Mutational analysis of a minibinder against a bacterial N-acetyltransferase

The starting design was a helical minibinder of 86 residues, directed against an N-acetyltransferase from Peribacillus frigoritolerans.

Target sequence: MRQERPEEYKTTEEVTQKAFLNEEYSDKKEHLLVNRIRKSEAFIPELSLVAIDQGNEIVGHILLSKITIVDNNKVVDSLALAPVSVAPDHQKKGIGSQLIHDALKKARKRKINISPQGIDLTINSLF

Starting binder sequence: MTKAEAYIRLIYGTIELYLKLAENLSVKSIFNFMKPILKEAKKELSKEEIKEFRRLFRELIESYKNNYSKKEIQEMIDFFDKIINN

The two are predicted to dock like this:
């Protein structure tokens, strides 16, 4: 798995859309949300990861993002899990779980570049 | 911060991101966003940590009573129980 490149944004949006076509609870707008996140302050390019198959095709995507929340009457930074997408013919092979673990691991490595108070505490507690 | 608290904070941030950036977010759409987090928490938390996680989740979802009806809040709680208890 590797960081997504900007020229791949349309491809990952297509993978995201296809991943949720048959999901019972999907509103079919997950790919639109990904695009809105990319245009927002929540976007962390280093935490947008793709899964690549042997044919060098994108078969999965995860986006781990930043958001502020209220914790004990304080506004703090936190992580948010944007849609985790796996192409339908690659589902149920552990790719989604691997994407989550890789993104959280990378977020932990980058803790000083995101927020040491909110996000760092969350990531450390997850591992 | 406990592991349970960390997972709750991730859910909280995820709901807040989607409320801010997703238009007309339905309760059912939130289920799809929460599901991978809940599955990961089920794998990583002990039985005792799951008890804390369940309590904190209910507190979090109840705090959204201005965004969602009482029935919708109960649906979120039922979805949590479906994923965590299986």
């Amino acid at each position: 798995m590797r960081q997504e490149r900007p020229e791949e944004y349309k491809t990952t949006e297509e993978v995201t859309q296809k991943a949720f076509l048959n999901e019972e609870y999907s509103d079919k707008k997950e790919h639109l949300l990904v695009n809105r996140i990319r245009k927002s302050e929540a976007f962390i390019p280093e935490l947008s990861l793709v899964a690549i198959d042997q044919g060098n095709e994108i078969v999965g995507h995860i986006l781990l993002s930043k958001i502020t929340i209220v914790d004990n009457n304080k506004v703090v930074d936190s992580l948010a899990l944007a849609p985790v997408s796996v192409a339908p013919d690659h589902q149920k092979k552990g790719i989604g779980s691997q994407l989550i673990h890789d993104a959280l691991k990378k977020a932990r490595k980058r803790k000083i570049n995101i927020s040491p108070q909110g996000i760092d505490l969350t990531i450390n507690s997850l591992f | 911060m406990t592991k349970a608290e960390a997972y709750i904070r991730l859910i909280y941030g995820t709901i807040e991101l989607y409320l801010k950036l997703a238009e007309n977010l339905s309760v059912k759409s939130i289920f799809n966003f929460m599901k991978p987090i809940l599955k990961e928490a089920k794998k990583e938390l002990s039985k005792e940590e799951i008890k804390e996680f369940r309590r904190l989740f209910r507190e979090l979802i109840e705090s959204y009573k201005n965004n969602y009806s009482k029935k919708e809040i109960q649906e979120m709680i039922d979805f949590f129980d479906k994923i965590i208890n299986n």

The binder's first helix lay across the target strands bearing I67, I69 and S78 to L81, reaching from target L126 at one end to target R36 at the other. Its second helix ran from the target loop around Y25, past L81, to target S97 and H101. All structures and effects described here come from a predictive model, and real binding may differ.

Each mutant was compared with the parent sequence, meaning the best design up to that point. Mutations always refer to the binder, and target residues are identified as such.

1. R9Q altered a first-helix arginine that lay against target I69 and S78 and formed a salt bridge with target D71. The mutation was predicted to be beneficial, and the mutant became the parent sequence. Glutamine gave up the salt bridge but touched target T122 and hydrogen-bonded to target S78 through both side chain and backbone. Closer pairing with this strand may have outweighed the lost charge interaction.

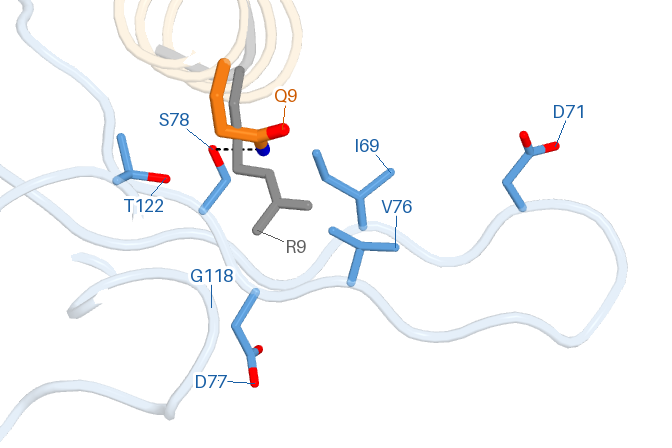
R9Q near target I69, D71, S78 and T122, with the old side chain in gray, the new one in orange and target residues in blue. Dashes in these pictures mark polar contacts in a single prediction; a bond that most other predictions lack is treated as absent in the text.

2. L21F enlarged a residue at the end of the first helix that touched target I37 and made a backbone hydrogen bond to target R36. The predicted effect was neutral, and the parent sequence was retained. The ring preserved both interactions and extended to target S40 and A42. The site evidently had room for it, although the added contact brought no clear gain.

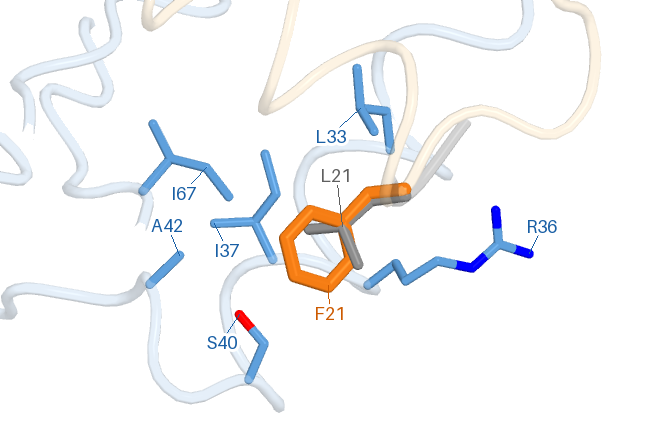
L21F beside target R36, I37, S40 and A42.

3. In A6G/G13A/S29I/R54K, the original A6 rested on target T122, S125 and L126, G13 skimmed the target strands, and S29 touched target D27. R54, in the third helix, had no lasting contact. This mutant was predicted to bind more weakly. A13 met target S78 and A80, and I29 added target S26, but G6 only grazed its neighbors and binder M1 lost its hydrogen bond to target S125. Loosening at the amino terminus may have contributed, though no single mutation could be blamed.

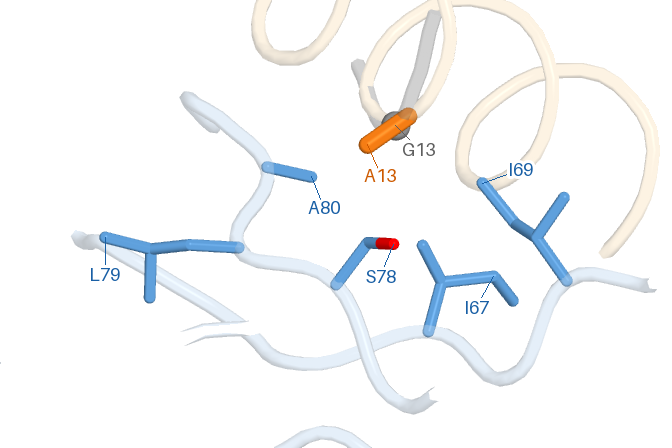
G13A facing target I67, I69, S78, L79 and A80.

4. A6G/L21F/S26T/N32Q combined two earlier mutations, at the residues touching target L126 and I37, with changes to S26, a loop residue without stable contact, and N32, a second-helix residue against target F20. Tighter binding was predicted, and all four were carried forward in the new parent sequence. Q32 retained target F20, added Y25 and S26, and hydrogen-bonded to the backbone of target S26. F21 again reached target S40 and A42, while G6 and T26 made no lasting contact. Since L21F alone had been neutral, the longer amide at position 32 was a plausible contributor, but it was not tested separately.

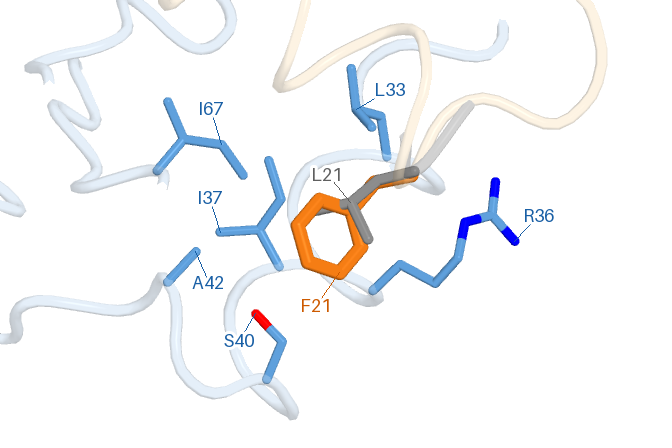
L21F among target L33, R36, I37, S40 and A42.

5. E16D/F31Y shortened a first-helix glutamate lying on target I67 and I69 and added a hydroxyl to a second-helix ring against target Y25. The pair was predicted to be deleterious. D16 reached only target I67, and although Y31 stayed against target Y25, binder F79 lost contact with that residue. Either a charge held closer to the nonpolar strand or disturbed aromatic packing could have been responsible.

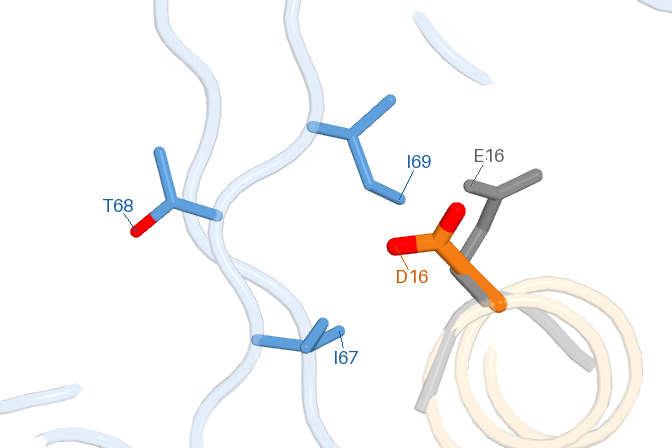
E16D beside target I67, T68 and I69.

6. T14M replaced a first-helix threonine that touched target L81 and hydrogen-bonded to its backbone. Predicted binding was much weaker. Methionine only brushed target A80 and L81, and binder L10 shifted from target L79 and A80 toward T122 and L126. A long side chain without a hydroxyl could not supply the hydrogen bond, which probably helped hold the helix against the strand.

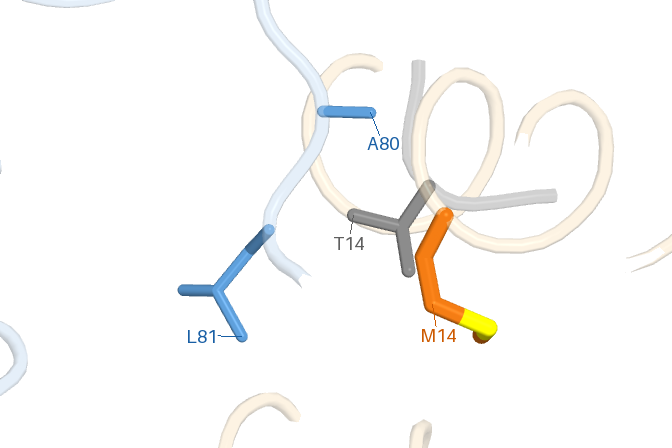
T14M next to target A80 and L81.

7. L17G removed a first-helix side chain seated among target I37, S65, A80 and A82. The model predicted a deleterious effect. Glycine made only marginal contact with target I67 and A80, and new contacts from binder F21 and F33 did not compensate. The mutation probably left a largely nonpolar hollow unfilled, and glycine also tends to destabilize helices.

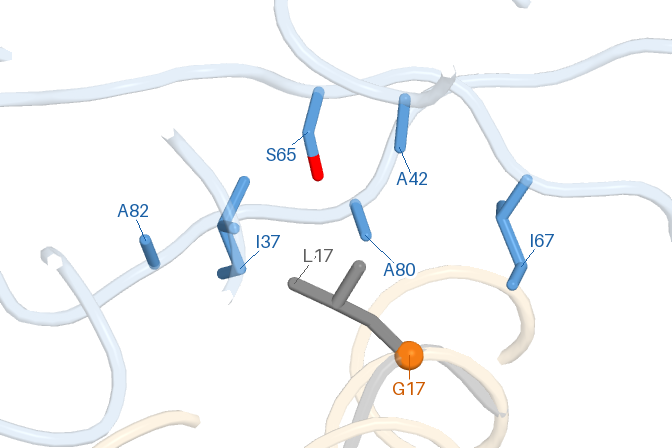
L17G among target I37, S65, I67, A80 and A82.

8. L17D/P36I changed the same leucine, between target I37 and A80, together with a second-helix proline that touched target L81. The combination was predicted to be strongly deleterious. The complex could not be modelled reliably, so no new contacts could be assigned. Burying a carboxylate among nonpolar groups is costly and was a likely cause, although replacing proline might also have reshaped the second helix.

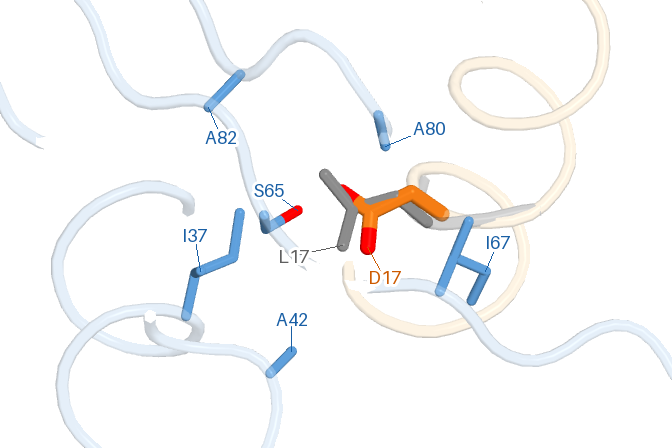
L17D in the site formed by target I37, S65, I67, A80 and A82.

9. K20R/K43R exchanged two lysines for arginines. K20, in the first helix, touched target I67 and formed a salt bridge with target E41, while K43, in the second, hydrogen-bonded to target S97. Predicted binding was essentially unchanged, and the parent sequence stood. R20 traded the salt bridge for a hydrogen bond to the backbone of target T68, and R43 added one to target H101. These polar interactions appeared to be of similar overall value.

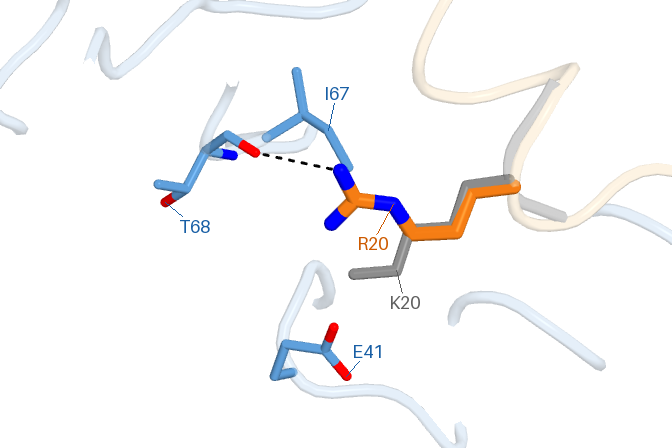
K20R near target E41, I67 and T68.

10. E16A trimmed the glutamate on target I67 and I69 to a methyl group. This was predicted to be neutral and was not carried forward. Alanine still touched both isoleucines, suggesting that the useful contact came from the base of the side chain and that the carboxylate was dispensable.

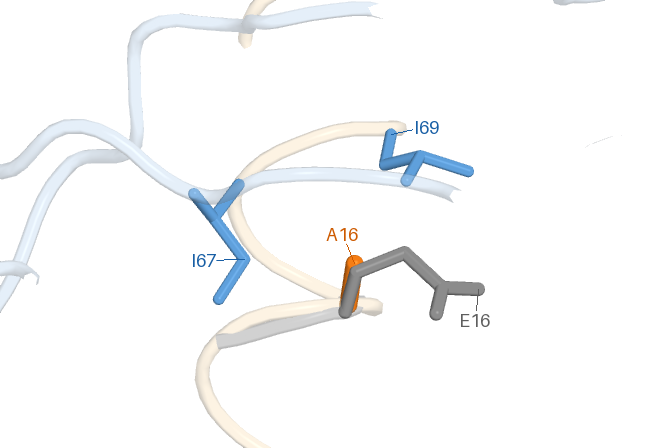
E16A against target I67 and I69.

11. A22D/K28I altered a loop alanine that grazed target L33 and a second-helix lysine lying against target Y25. The mutant was predicted to bind far more weakly. I28 kept the tyrosine contact, D22 had no stable partner, and binder L17 moved away from target I37, S65 and A82 toward I67. A charge introduced near target L33 may have displaced the first helix, but the two mutations were not separated.

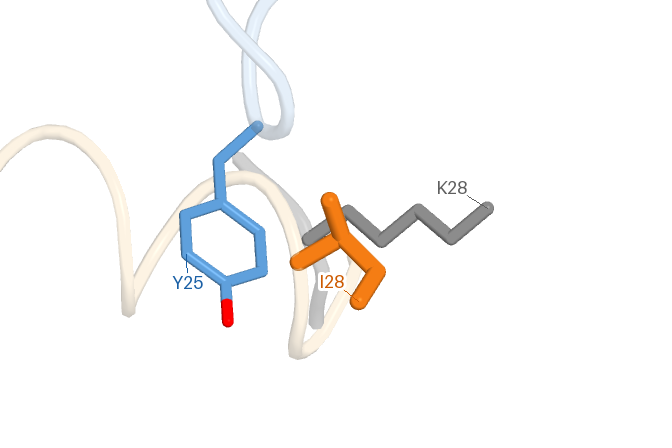
K28I beside target Y25.

12. E59W placed a large aromatic residue in the third helix, where glutamate had made no lasting contact with the target. A neutral effect was predicted, leaving the parent sequence in place. Tryptophan only brushed target L126 and was probably too far from the interface to bury much surface.

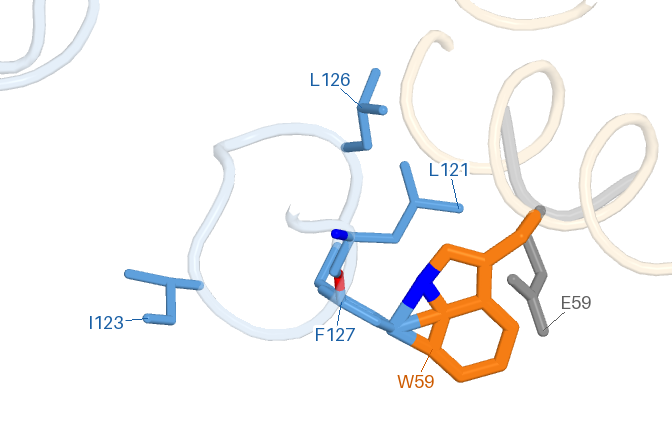
E59W near target L121, I123, L126 and F127.

13. Q9R/L10F restored the original arginine in place of a glutamine that touched target I119 and made a backbone hydrogen bond to target S78. It also enlarged the adjacent leucine, which rested on target L79 and A80. The pair was predicted to be beneficial and became the parent sequence. F10 kept those contacts and reached target L64, L81, L104 and L126. R9 regained target I69 and the salt bridge to D71, and hydrogen-bonded to target T122. Because glutamine had earlier been favored over arginine, better filling of a hydrophobic pocket by F10 was the likelier explanation, although the two may have acted together.

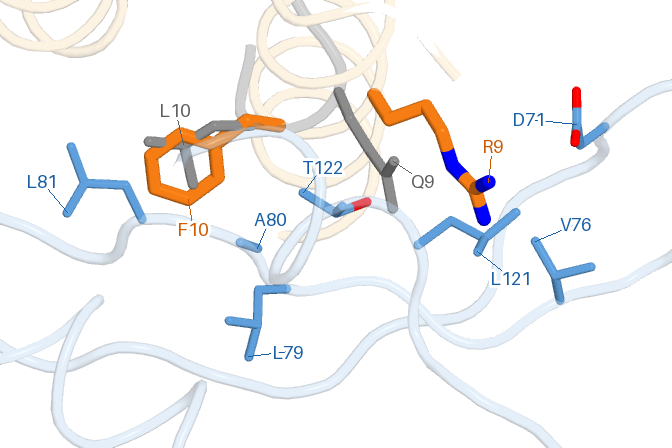
Q9R/L10F with target D71, L79, A80, L81 and T122.

14. R9F/L17Q replaced the arginine paired with target D71 and the leucine seated among target I37, S65, A80 and A82. Much weaker binding was predicted. F9 touched target I69 and D71 but could form no salt bridge. Q17 stayed in the hollow and hydrogen-bonded to target S65 and the backbone of target L81. These bonds may not have repaid the cost of burying an amide, though the change at position 9 could also have been damaging.

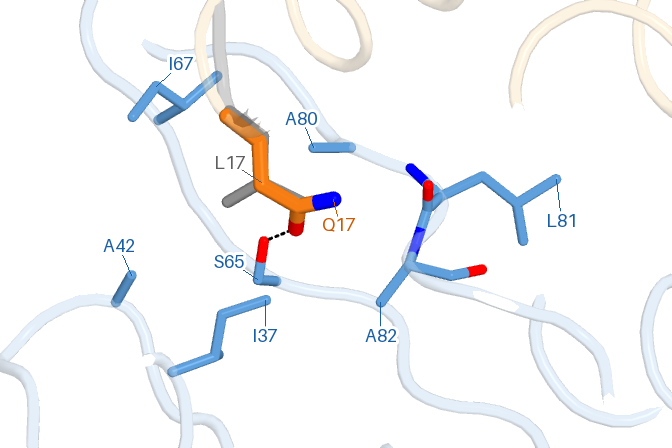
L17Q among target I37, S65, A80, L81 and A82.

15. G13A, this time alone, added a methyl group where the first helix passed lightly over target I67, I69, L79 and A80. It was predicted to make no appreciable difference and was not retained. Alanine settled against target A80, so there appeared to be space for a methyl group. This also made it a less likely culprit in mutant 3, although the parent sequence had since changed.

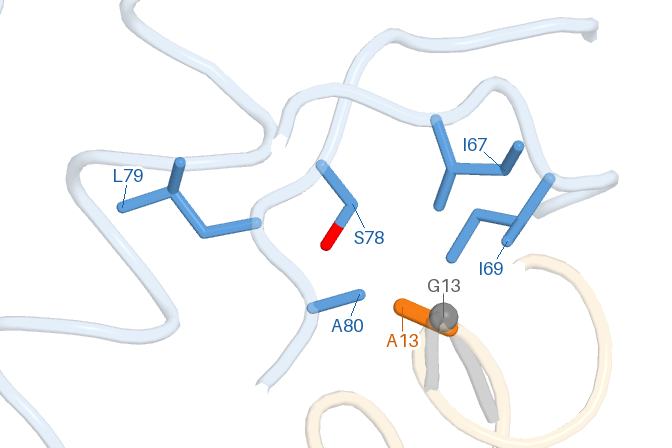
G13A over target I67, I69, L79 and A80.

16. T14I substituted another beta-branched residue for the threonine hydrogen-bonded to the backbone of target L81. The predicted effect was strongly deleterious. Isoleucine still touched target L81 but lacked the hydrogen bond, and binder F10 lost target L64 and L79. Branching and nonpolar contact were apparently insufficient, pointing to a need for the hydroxyl, the smaller size, or both.

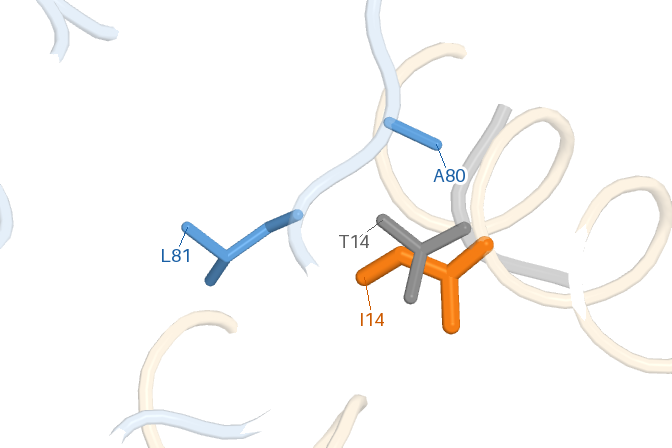
T14I against target A80 and L81.

17. M1E/F10I/Y12S/G13V changed the terminal methionine on target L121 and S125, the phenylalanine in the hydrophobic pocket, the glycine over the strands, and a tyrosine that touched target I69 and hydrogen-bonded to the backbone of target V70. This mutant was predicted to bind much more weakly. E1 made only a hydrogen bond to target S125, I10 touched only target T122 and L126, and S12 had no stable contact. V13 pressed on target S78 and A80. Both the vacated pocket and added bulk beneath the helix were plausible causes, but their shares could not be resolved.

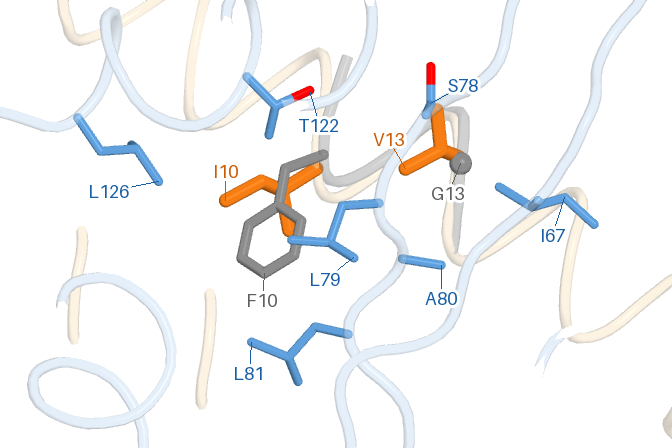
F10I/G13V with target S78, L79, A80, L81, T122 and L126.

18. T14M again replaced the threonine bonded to target L81, now in the parent sequence containing F10. It was predicted to be strongly deleterious here too. Methionine scarcely met target A80 and L81, and binder K20 lost its salt bridge to target E41. The fuller packing at position 10 apparently could not make up for the loss of threonine.

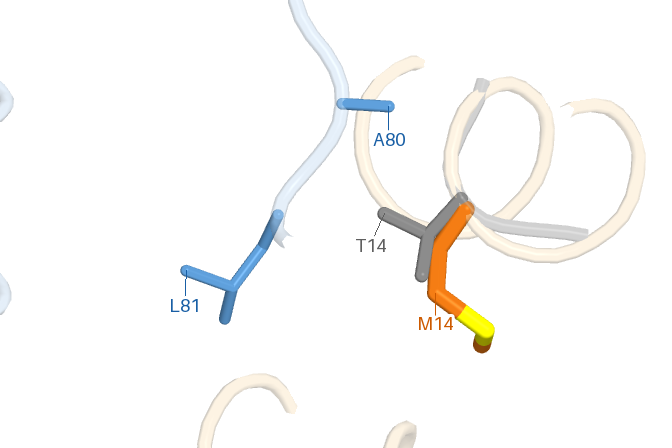
T14M beside target A80 and L81.

19. Y12H/R54E changed the first-helix tyrosine that engaged target I69 and V70, and reversed the charge of a third-helix residue without lasting target contact. Weaker binding was predicted. Histidine kept target I69 but lost the hydrogen bond to the V70 backbone, perhaps because it was too short. E54 remained out of contact. Binder F31 and Q32 also lost interactions with the target loop around Y25, which the local changes did not explain.

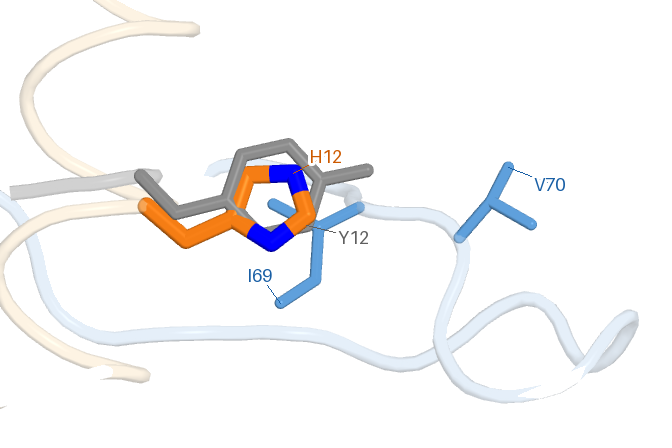
Y12H next to target I69 and V70.

The best design overall was mutant 13, which differed from the starting design by A6G/L10F/L21F/S26T/N32Q. It had a confidently modelled interface and was predicted to bind much more tightly than the starting design.

Final binder sequence: MTKAEGYIRFIYGTIELYLKFAENLTVKSIFQFMKPILKEAKKELSKEEIKEFRRLFRELIESYKNNYSKKEIQEMIDFFDKIINN

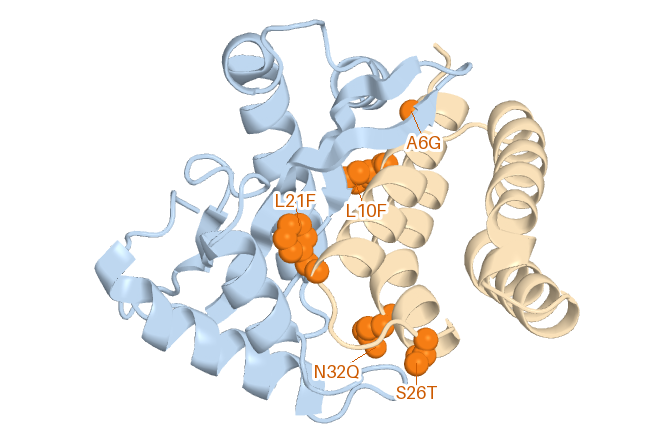
The final complex, with the target in pale blue, the binder in pale orange and side chains that differ from the starting design as orange spheres.

For this target, the predictions favored a first helix held close to the strands, chiefly through binder positions 10, 14 and 17. Position 14 called for threonine, a small residue able to hydrogen-bond to the backbone of target L81. Position 17 favored leucine in the hollow between target I37, A80 and A82. At position 10, the best design placed phenylalanine in the pocket lined by target L64, L79, L81, L104 and L126, though this preference was inferred from combined mutations.

With similar caution, the predictions supported tyrosine at binder position 12 to reach the backbone of target V70, and glutamine at 32 to engage target Y25 and S26. Position 9 accepted a long polar residue, with glutamine favored beside L10 and arginine present beside F10. There was latitude for glycine or alanine at 13, glutamate or alanine at 16, and leucine or phenylalanine at 21.

The predictions argued most clearly against larger nonpolar residues at binder position 14 and against removing the side chain at 17. Polar or charged residues at 17, valine at 13 and aspartate at 16 or 22 appeared only in unfavorable combinations and were therefore suspect. Exchanging lysines for arginines at 20 and 43, or adding bulk at the distant position 59, offered no predicted gain.